# Nanobody variants against a fungal DUF423-domain protein

The target is a DUF423-domain-containing protein from fungi.

Target sequence: MDRETFWKIGASYGAAAVALGAFGAHGLKRHINDPARIANWNTAAHYQLIHAVVVLVAGDHPVAASLLTAGMTMFSGSIYALTLDPARFRFMGPITPLGGLLMIAGWVTLAFSKSGNATRAMRL

Starting nanobody, numbered sequentially along the chain: DVQLVESGGGSVQAGGSLRLSCAASGRGFRILAMAWFRQAPGKEREFVVAIVLPNGLTSYADSVKGRFTISVDNAKDTVYLQMNSLKPEDTAVYYCAAIALDDDTDVAYFYWGLGTQVTVSS

The two are predicted to dock like this:
């Protein structure tokens, strides 16, 4: 994927995260009484929004952007599904920690990457 | 496409060890992460361990922490799962999984292996 594709993914995932967060705050209680499941949904939407912003601006770091995109899709997507219908989507339970690992790896990849040109000259 | 082939499964007495292998093959892909999952009869598939290949970050399920170790042989495109101090509750089909990037698009894809049986006798 190029920079423009990650920009569009980040923007689209951000818009979806705001909508999903609004649903978690206002609509989800009509379907679910368990406060822990509602809290999980809100965490998923919050993480999705944060990581969408990173993907939006990470076009020069395609490995990191791919890790963050796959990770937040798996992490937040599995939590949304498990919150809505835990019996139907119980097979997604193991996907959540793998998604979390990919998000962490995306951040670590950025941490070891050049943000600009200032640190590229350092030899180790 | 990436193909994953597991090997090294078998039967062992409780307290024993086994080493599983997962060989990844394919053209035009970079492997980002590899993971092991397991499925005991009548149960849902569960996460065991994963490794992120660019930076070596690992995560283990609590039930296997300290007993299982994941490692990578980059020269052979192979991931290993060393399973020590095996217990009867470790009996399952073990599946390798991979997340791979297409070299042209940087789109990530998720792949499953066929599985290898591990049986631990009490």

All structures and effects described here are computed rather than measured, and real binding may differ.

## 1. R30S and T58I

The R30S/T58I variant is dropped, as it is predicted to bind the target worse than the starting design. The swaps remove a positive charge from CDR1 and a hydroxyl from CDR2. Neither this candidate nor the start settles into a reliable pose, so contacts cannot explain the difference.

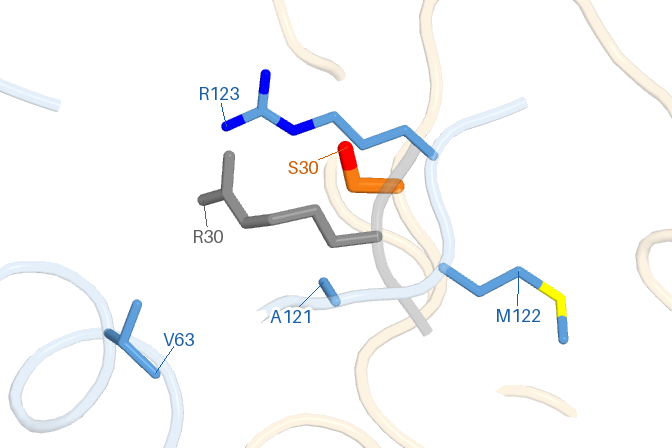
Binder swap R30S with target V63, A121, M122 and R123, showing the old side chain in gray, the new one in orange and target residues in blue. These views use one predicted model apiece and draw its polar contacts as dashes; the text goes by what most predictions agree on, which may be fewer bonds.

## 2. A50W and S59I

The A50W/S59I variant probably binds worse, by the prediction, and the start remains the best design so far. Both swaps add hydrophobic bulk to CDR2, but the binder's placement stays uncertain and offers no structural explanation.

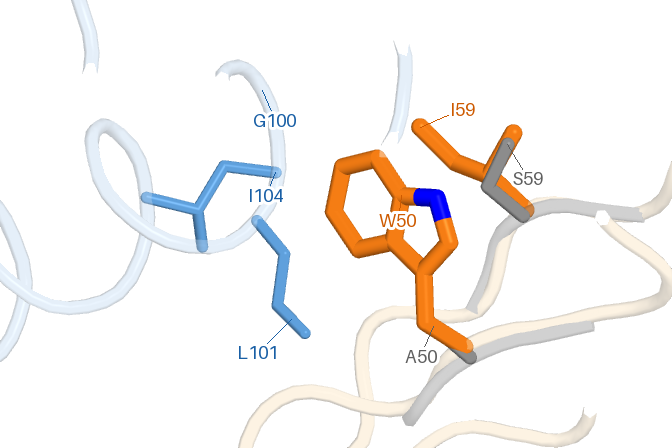
A50W and S59I with target G100, L101 and I104, the old binder overlaid on the new pose.

## 3. L101R

L101R in the binder is expected to raise affinity for the target and is carried forward. The complex now has a credible pose, with the new CDR3 arginine resting against target S66. A long side chain with a polar tip may suit this hydroxyl-bearing spot better than leucine does.

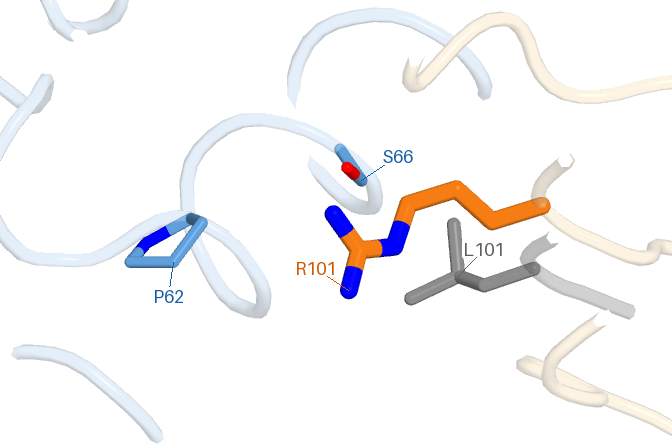
L101R with target P62 and S66.

## 4. N55V and D106G

The N55V/D106G variant is discarded, with weaker predicted binding than the best design so far. In CDR2, N55 hydrogen-bonds to target T109 and the backbone of target A105. Valine lies against both, and against target V108, but its side chain cannot form those bonds.

In CDR3, G106 gives up the aspartate's contact with target M1 and only grazes target D2, F6 and S66. Binder V52 also loses its contact with target L67. The missing hydrogen bonds are a plausible cause, although neither swap is isolated.

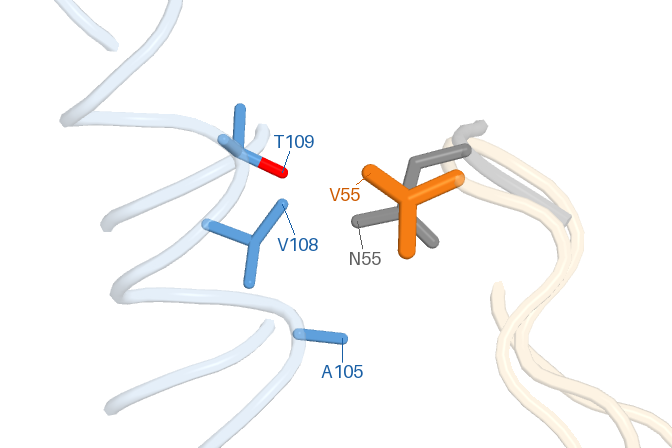
N55V with target A105, V108 and T109.

## 5. A50Y and T58L

The A50Y/T58L variant probably binds far worse, as modelled, and is rejected. Beforehand, CDR2 residue A50 lightly touches target L98 and L101, and binder T58 just reaches target L101. With the larger side chains, no reliable pose remains. The light contacts may leave less room than a tyrosine needs, but either swap could be responsible.

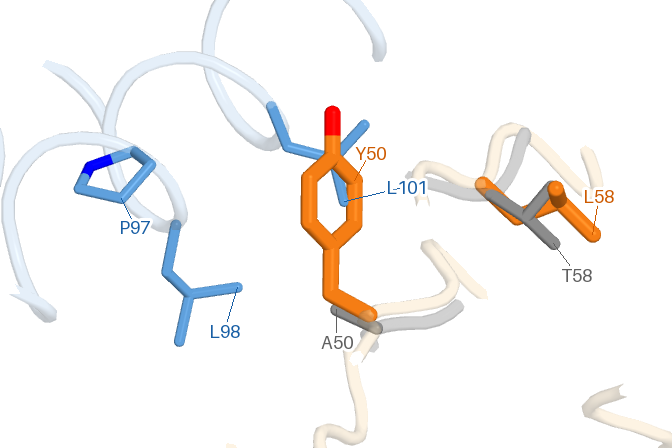
A50Y and T58L with target P97, L98 and L101, the variant overlaid on the earlier pose.

## 6. L32R and N55T

L32R with N55T is expected to lower affinity sharply, so neither is kept. In the best design so far, CDR1 residue L32 sits against target S66, while binder N55 bonds to target A105 and T109. The candidate has no dependable placement. Arginine brings charge into a close contact, and threonine may be too short to reproduce the amide's bonds.

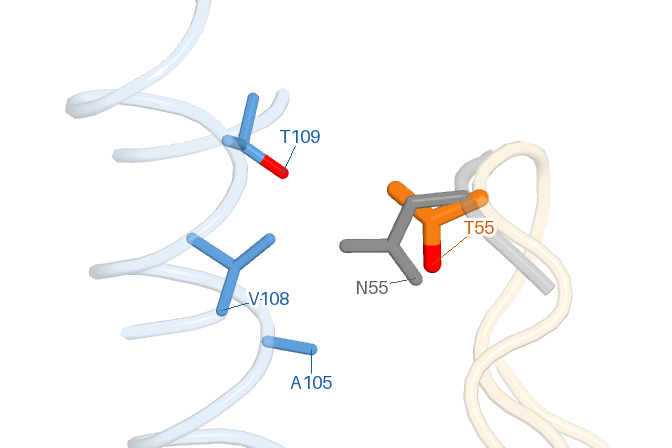
N55T with target A105, V108 and T109, the variant overlaid on the earlier pose.

## 7. A108L

The A108L variant is dropped for weaker predicted binding. Binder A108, in CDR3, only brushes target A70, and with leucine the pose becomes uncertain. This suggests that the space between the two alanines does not readily take a larger group.

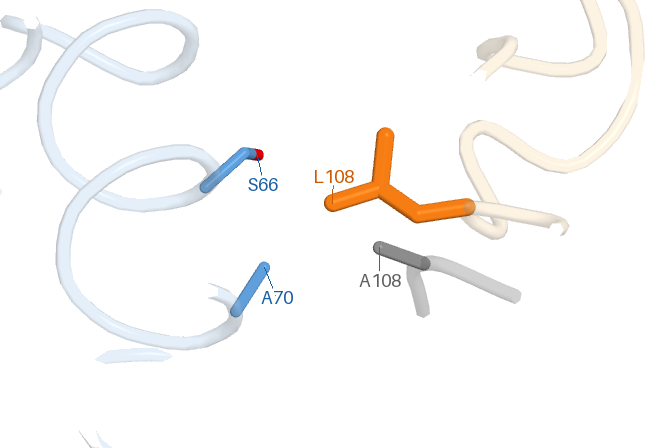
A108L with target S66 and A70.

## 8. P54V

The P54V variant probably binds better, according to the prediction, and becomes the best design so far. Proline and valine at this CDR2 position both lie against target V63, so the contacts do not explain the gain. Valine may give the loop more freedom while preserving a compact hydrophobic contact.

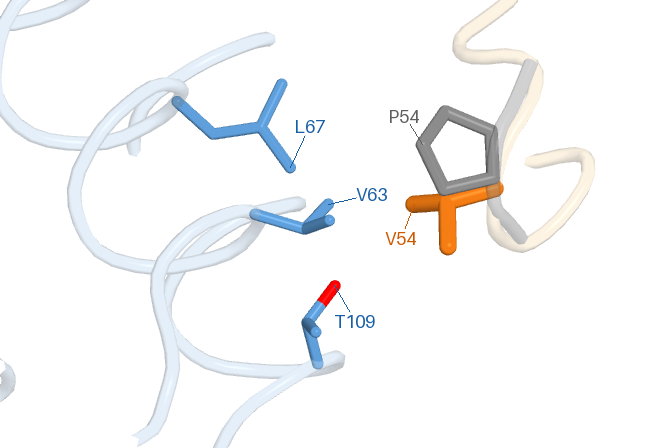
P54V with target V63, L67 and T109.

## 9. L32F

L32F in the binder is expected to reduce affinity greatly and is not retained. Binder L32 now nestles against target L67, whereas phenylalanine leaves the complex without a reliable pose. Both residues are hydrophobic, so this single swap suggests that size and shape matter here.

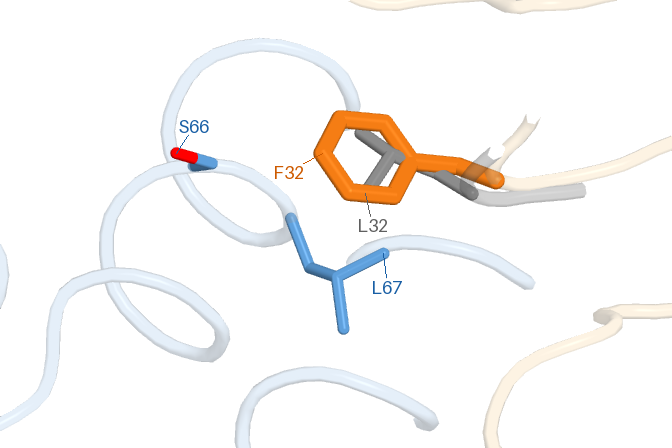
L32F with target S66 and L67.

## 10. A50W and V54Y

The A50W/V54Y variant is discarded, with much weaker predicted binding. Large aromatic rings replace binder A50, which skims target L98 and L101, and binder V54, which meets target V63. The binder no longer finds a clear position. Crowding is plausible, and every candidate with an aromatic at position 50 has fared worse, but each also carries a second swap.

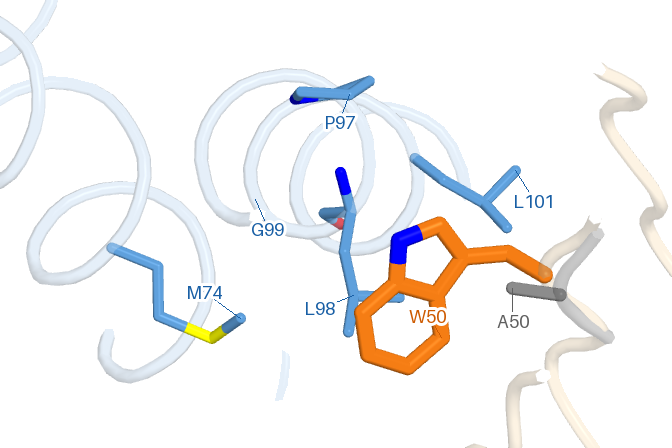
A50W with target M74, P97, L98, G99 and L101, the variant overlaid on the earlier pose.

## 11. F110K

The F110K variant probably binds worse, as computed, so phenylalanine stays. This CDR3 ring covers a hydrophobic patch formed by target M74, I95 and L98. Lysine keeps only the I95 contact. Its narrow, charged side chain is likely a poor substitute on a broad nonpolar surface.

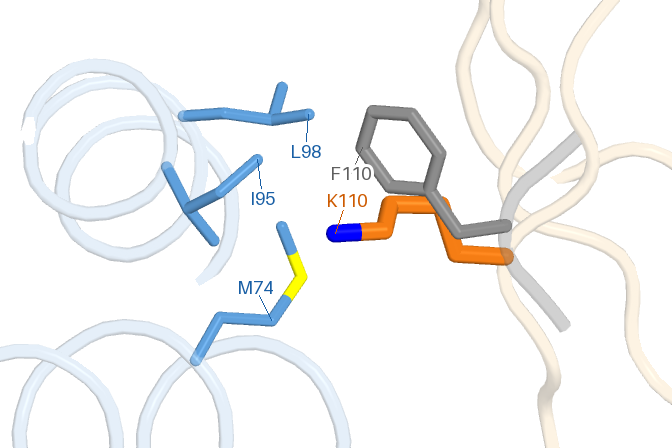
F110K with target M74, I95 and L98.

## 12. V54K and D106W

V54K with D106W is expected to lower affinity substantially, and both are set aside. Beforehand, binder V54 contacts target V63, while binder D106 lies against target M1 and hydrogen-bonds to its backbone. The candidate has no trustworthy pose. Charge beside the target valine or bulk in place of the aspartate could each account for this.

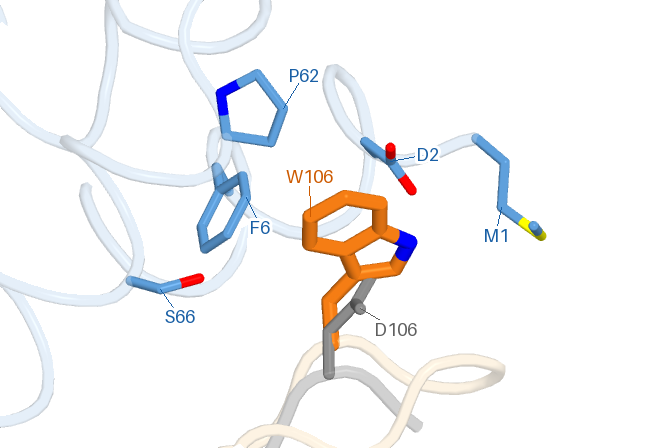
D106W with target M1, D2, F6, P62 and S66.

## 13. N55I and T58V

The N55I/T58V variant is dropped, being predicted to bind far worse. Isoleucine cannot make the side-chain hydrogen bonds of binder N55 to target A105 and T109, and valine removes the hydroxyl of binder T58, at the fringe of target L101. The pose becomes unreliable. Every replacement of N55 has accompanied a loss, which points to a role for its amide, though none is tested alone.

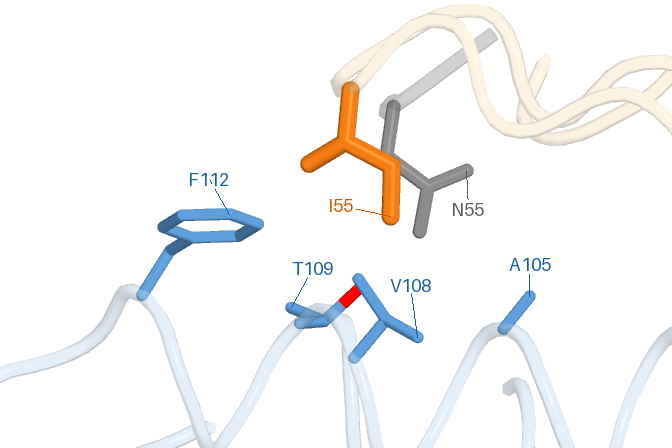
N55I with target A105, V108, T109 and F112.

## 14. F29R and D104E

The F29R/D104E variant probably binds better, as modelled, and becomes the best design so far. CDR1 position 29 makes no consistent target contact with either residue. In CDR3, the longer E104 just reaches target M1, where aspartate had no steady contact, and binder D106 gains a contact with target F6. The benefit may come indirectly from loop positioning and cannot be assigned to either swap.

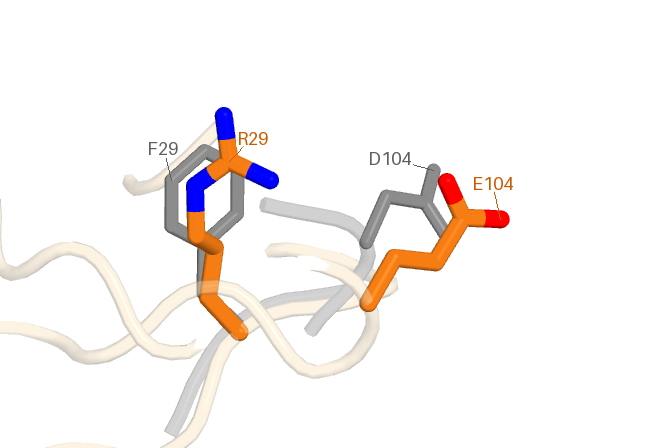
D104E and F29R, with no target residue near enough to be drawn.

## 15. L32K

L32K in the binder is expected to cause a large fall in affinity and is rejected. Leucine fits against target S66 and L67, and with lysine no convincing pose is found. Together with the arginine and phenylalanine candidates, this suggests a site suited to leucine's moderate size and nonpolar, branched shape.

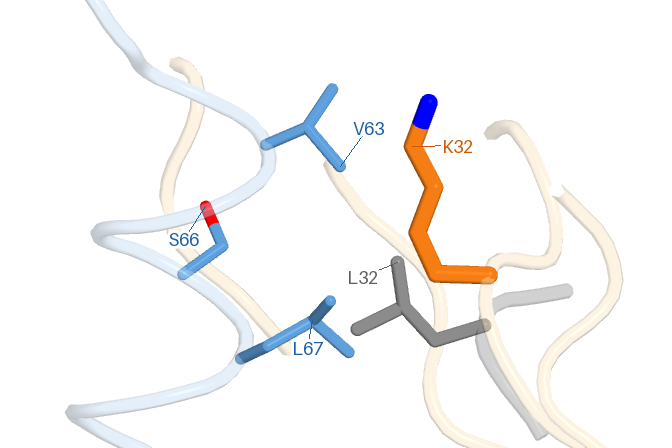
L32K with target V63, S66 and L67.

## 16. I99V and D106G

The I99V/D106G variant is kept, with stronger predicted binding than the best design so far. In CDR3, the shorter V99 retains contact with target L102 and exchanges target L98 for M74. G106 loses the aspartate's contacts with target M1 and F6, but its backbone hydrogen-bonds to target S66. Binder R101 also gains a salt bridge to target D2 and a hydrogen bond to S66.

Removing a negative charge and adding flexibility may let the loop settle near the acidic D2. However, D106G also appears in the unfavorable candidate 4, with a different partner and background, so it cannot take the credit alone.

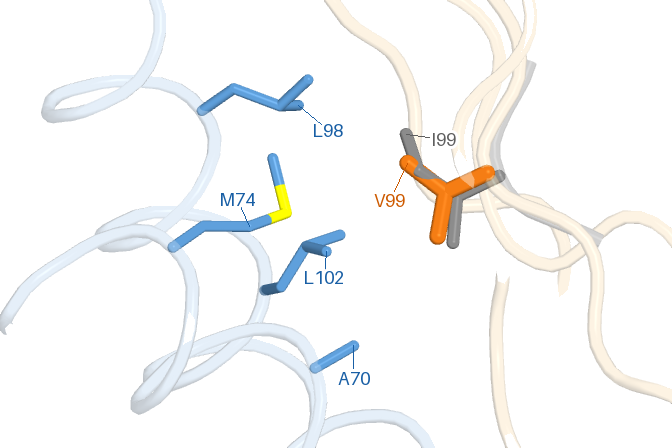
I99V with target A70, M74, L98 and L102.

## 17. T105N

The T105N variant probably binds about equally, by the prediction, and the best design so far is unchanged. Threonine and asparagine at this CDR3 position both make only glancing contact with target D2 and T5. This edge of the interface appears to accept either small polar residue.

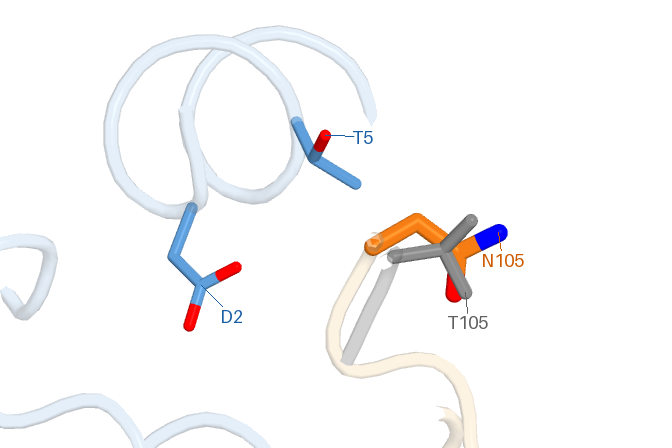
T105N with target D2 and T5.

## Final design and target preferences

The best design overall is candidate 16, which carries F29R, P54V, I99V, L101R, D104E and D106G. It is predicted to bind far better than the start, with a confidently modelled interface.

Final sequence: DVQLVESGGGSVQAGGSLRLSCAASGRGRRILAMAWFRQAPGKEREFVVAIVLVNGLTSYADSVKGRFTISVDNAKDTVYLQMNSLKPEDTAVYYCAAVARDDETGVAYFYWGLGTQVTVSS

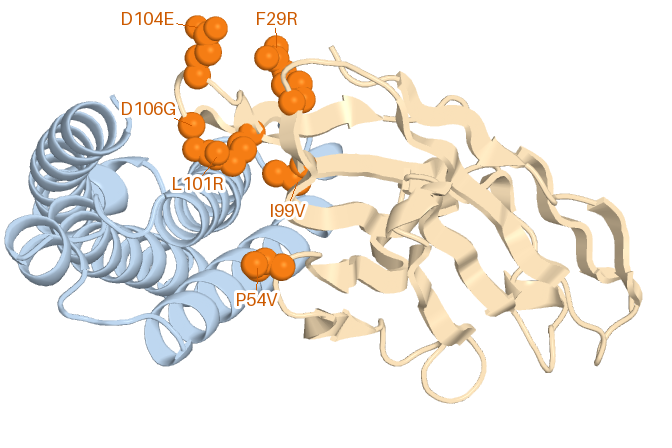
The final complex, with the target in pale blue, the binder in pale orange and side chains that differ from the start as orange spheres.

The predictions favor a largely nonpolar surface against the target's helices. Binder F110 covers target M74, I95 and L98, with binder V99 against target M74 and L102. Framework residues F37 and F47 extend this aromatic cover over target P94, I95, P97 and L98. Medium-sized aliphatic residues suit the neighboring surface: binder L32 at target S66 and L67, V54 at target V63, V52 at target L67, L101 and A105, and L57 at target I104, A105 and V108. Binder S59 and E44 add contacts with target L101 and R90, respectively. Of these positions, 37, 44, 47, 52 and 57 are never varied, so their preferences are inferred from the pose alone.

The favored polar contacts are specific. Binder R101 pairs with target D2 and bonds to S66, the backbone of binder G106 also bonds to target S66, and binder N55 bonds to the backbone of target A105.

The predictions argue against lysine or phenylalanine at binder position 32, lysine at 110 and leucine at 108. With less certainty, because the swaps come in pairs, they also disfavor aromatics at 50, large or charged residues at 54, tryptophan at 106 and replacing N55.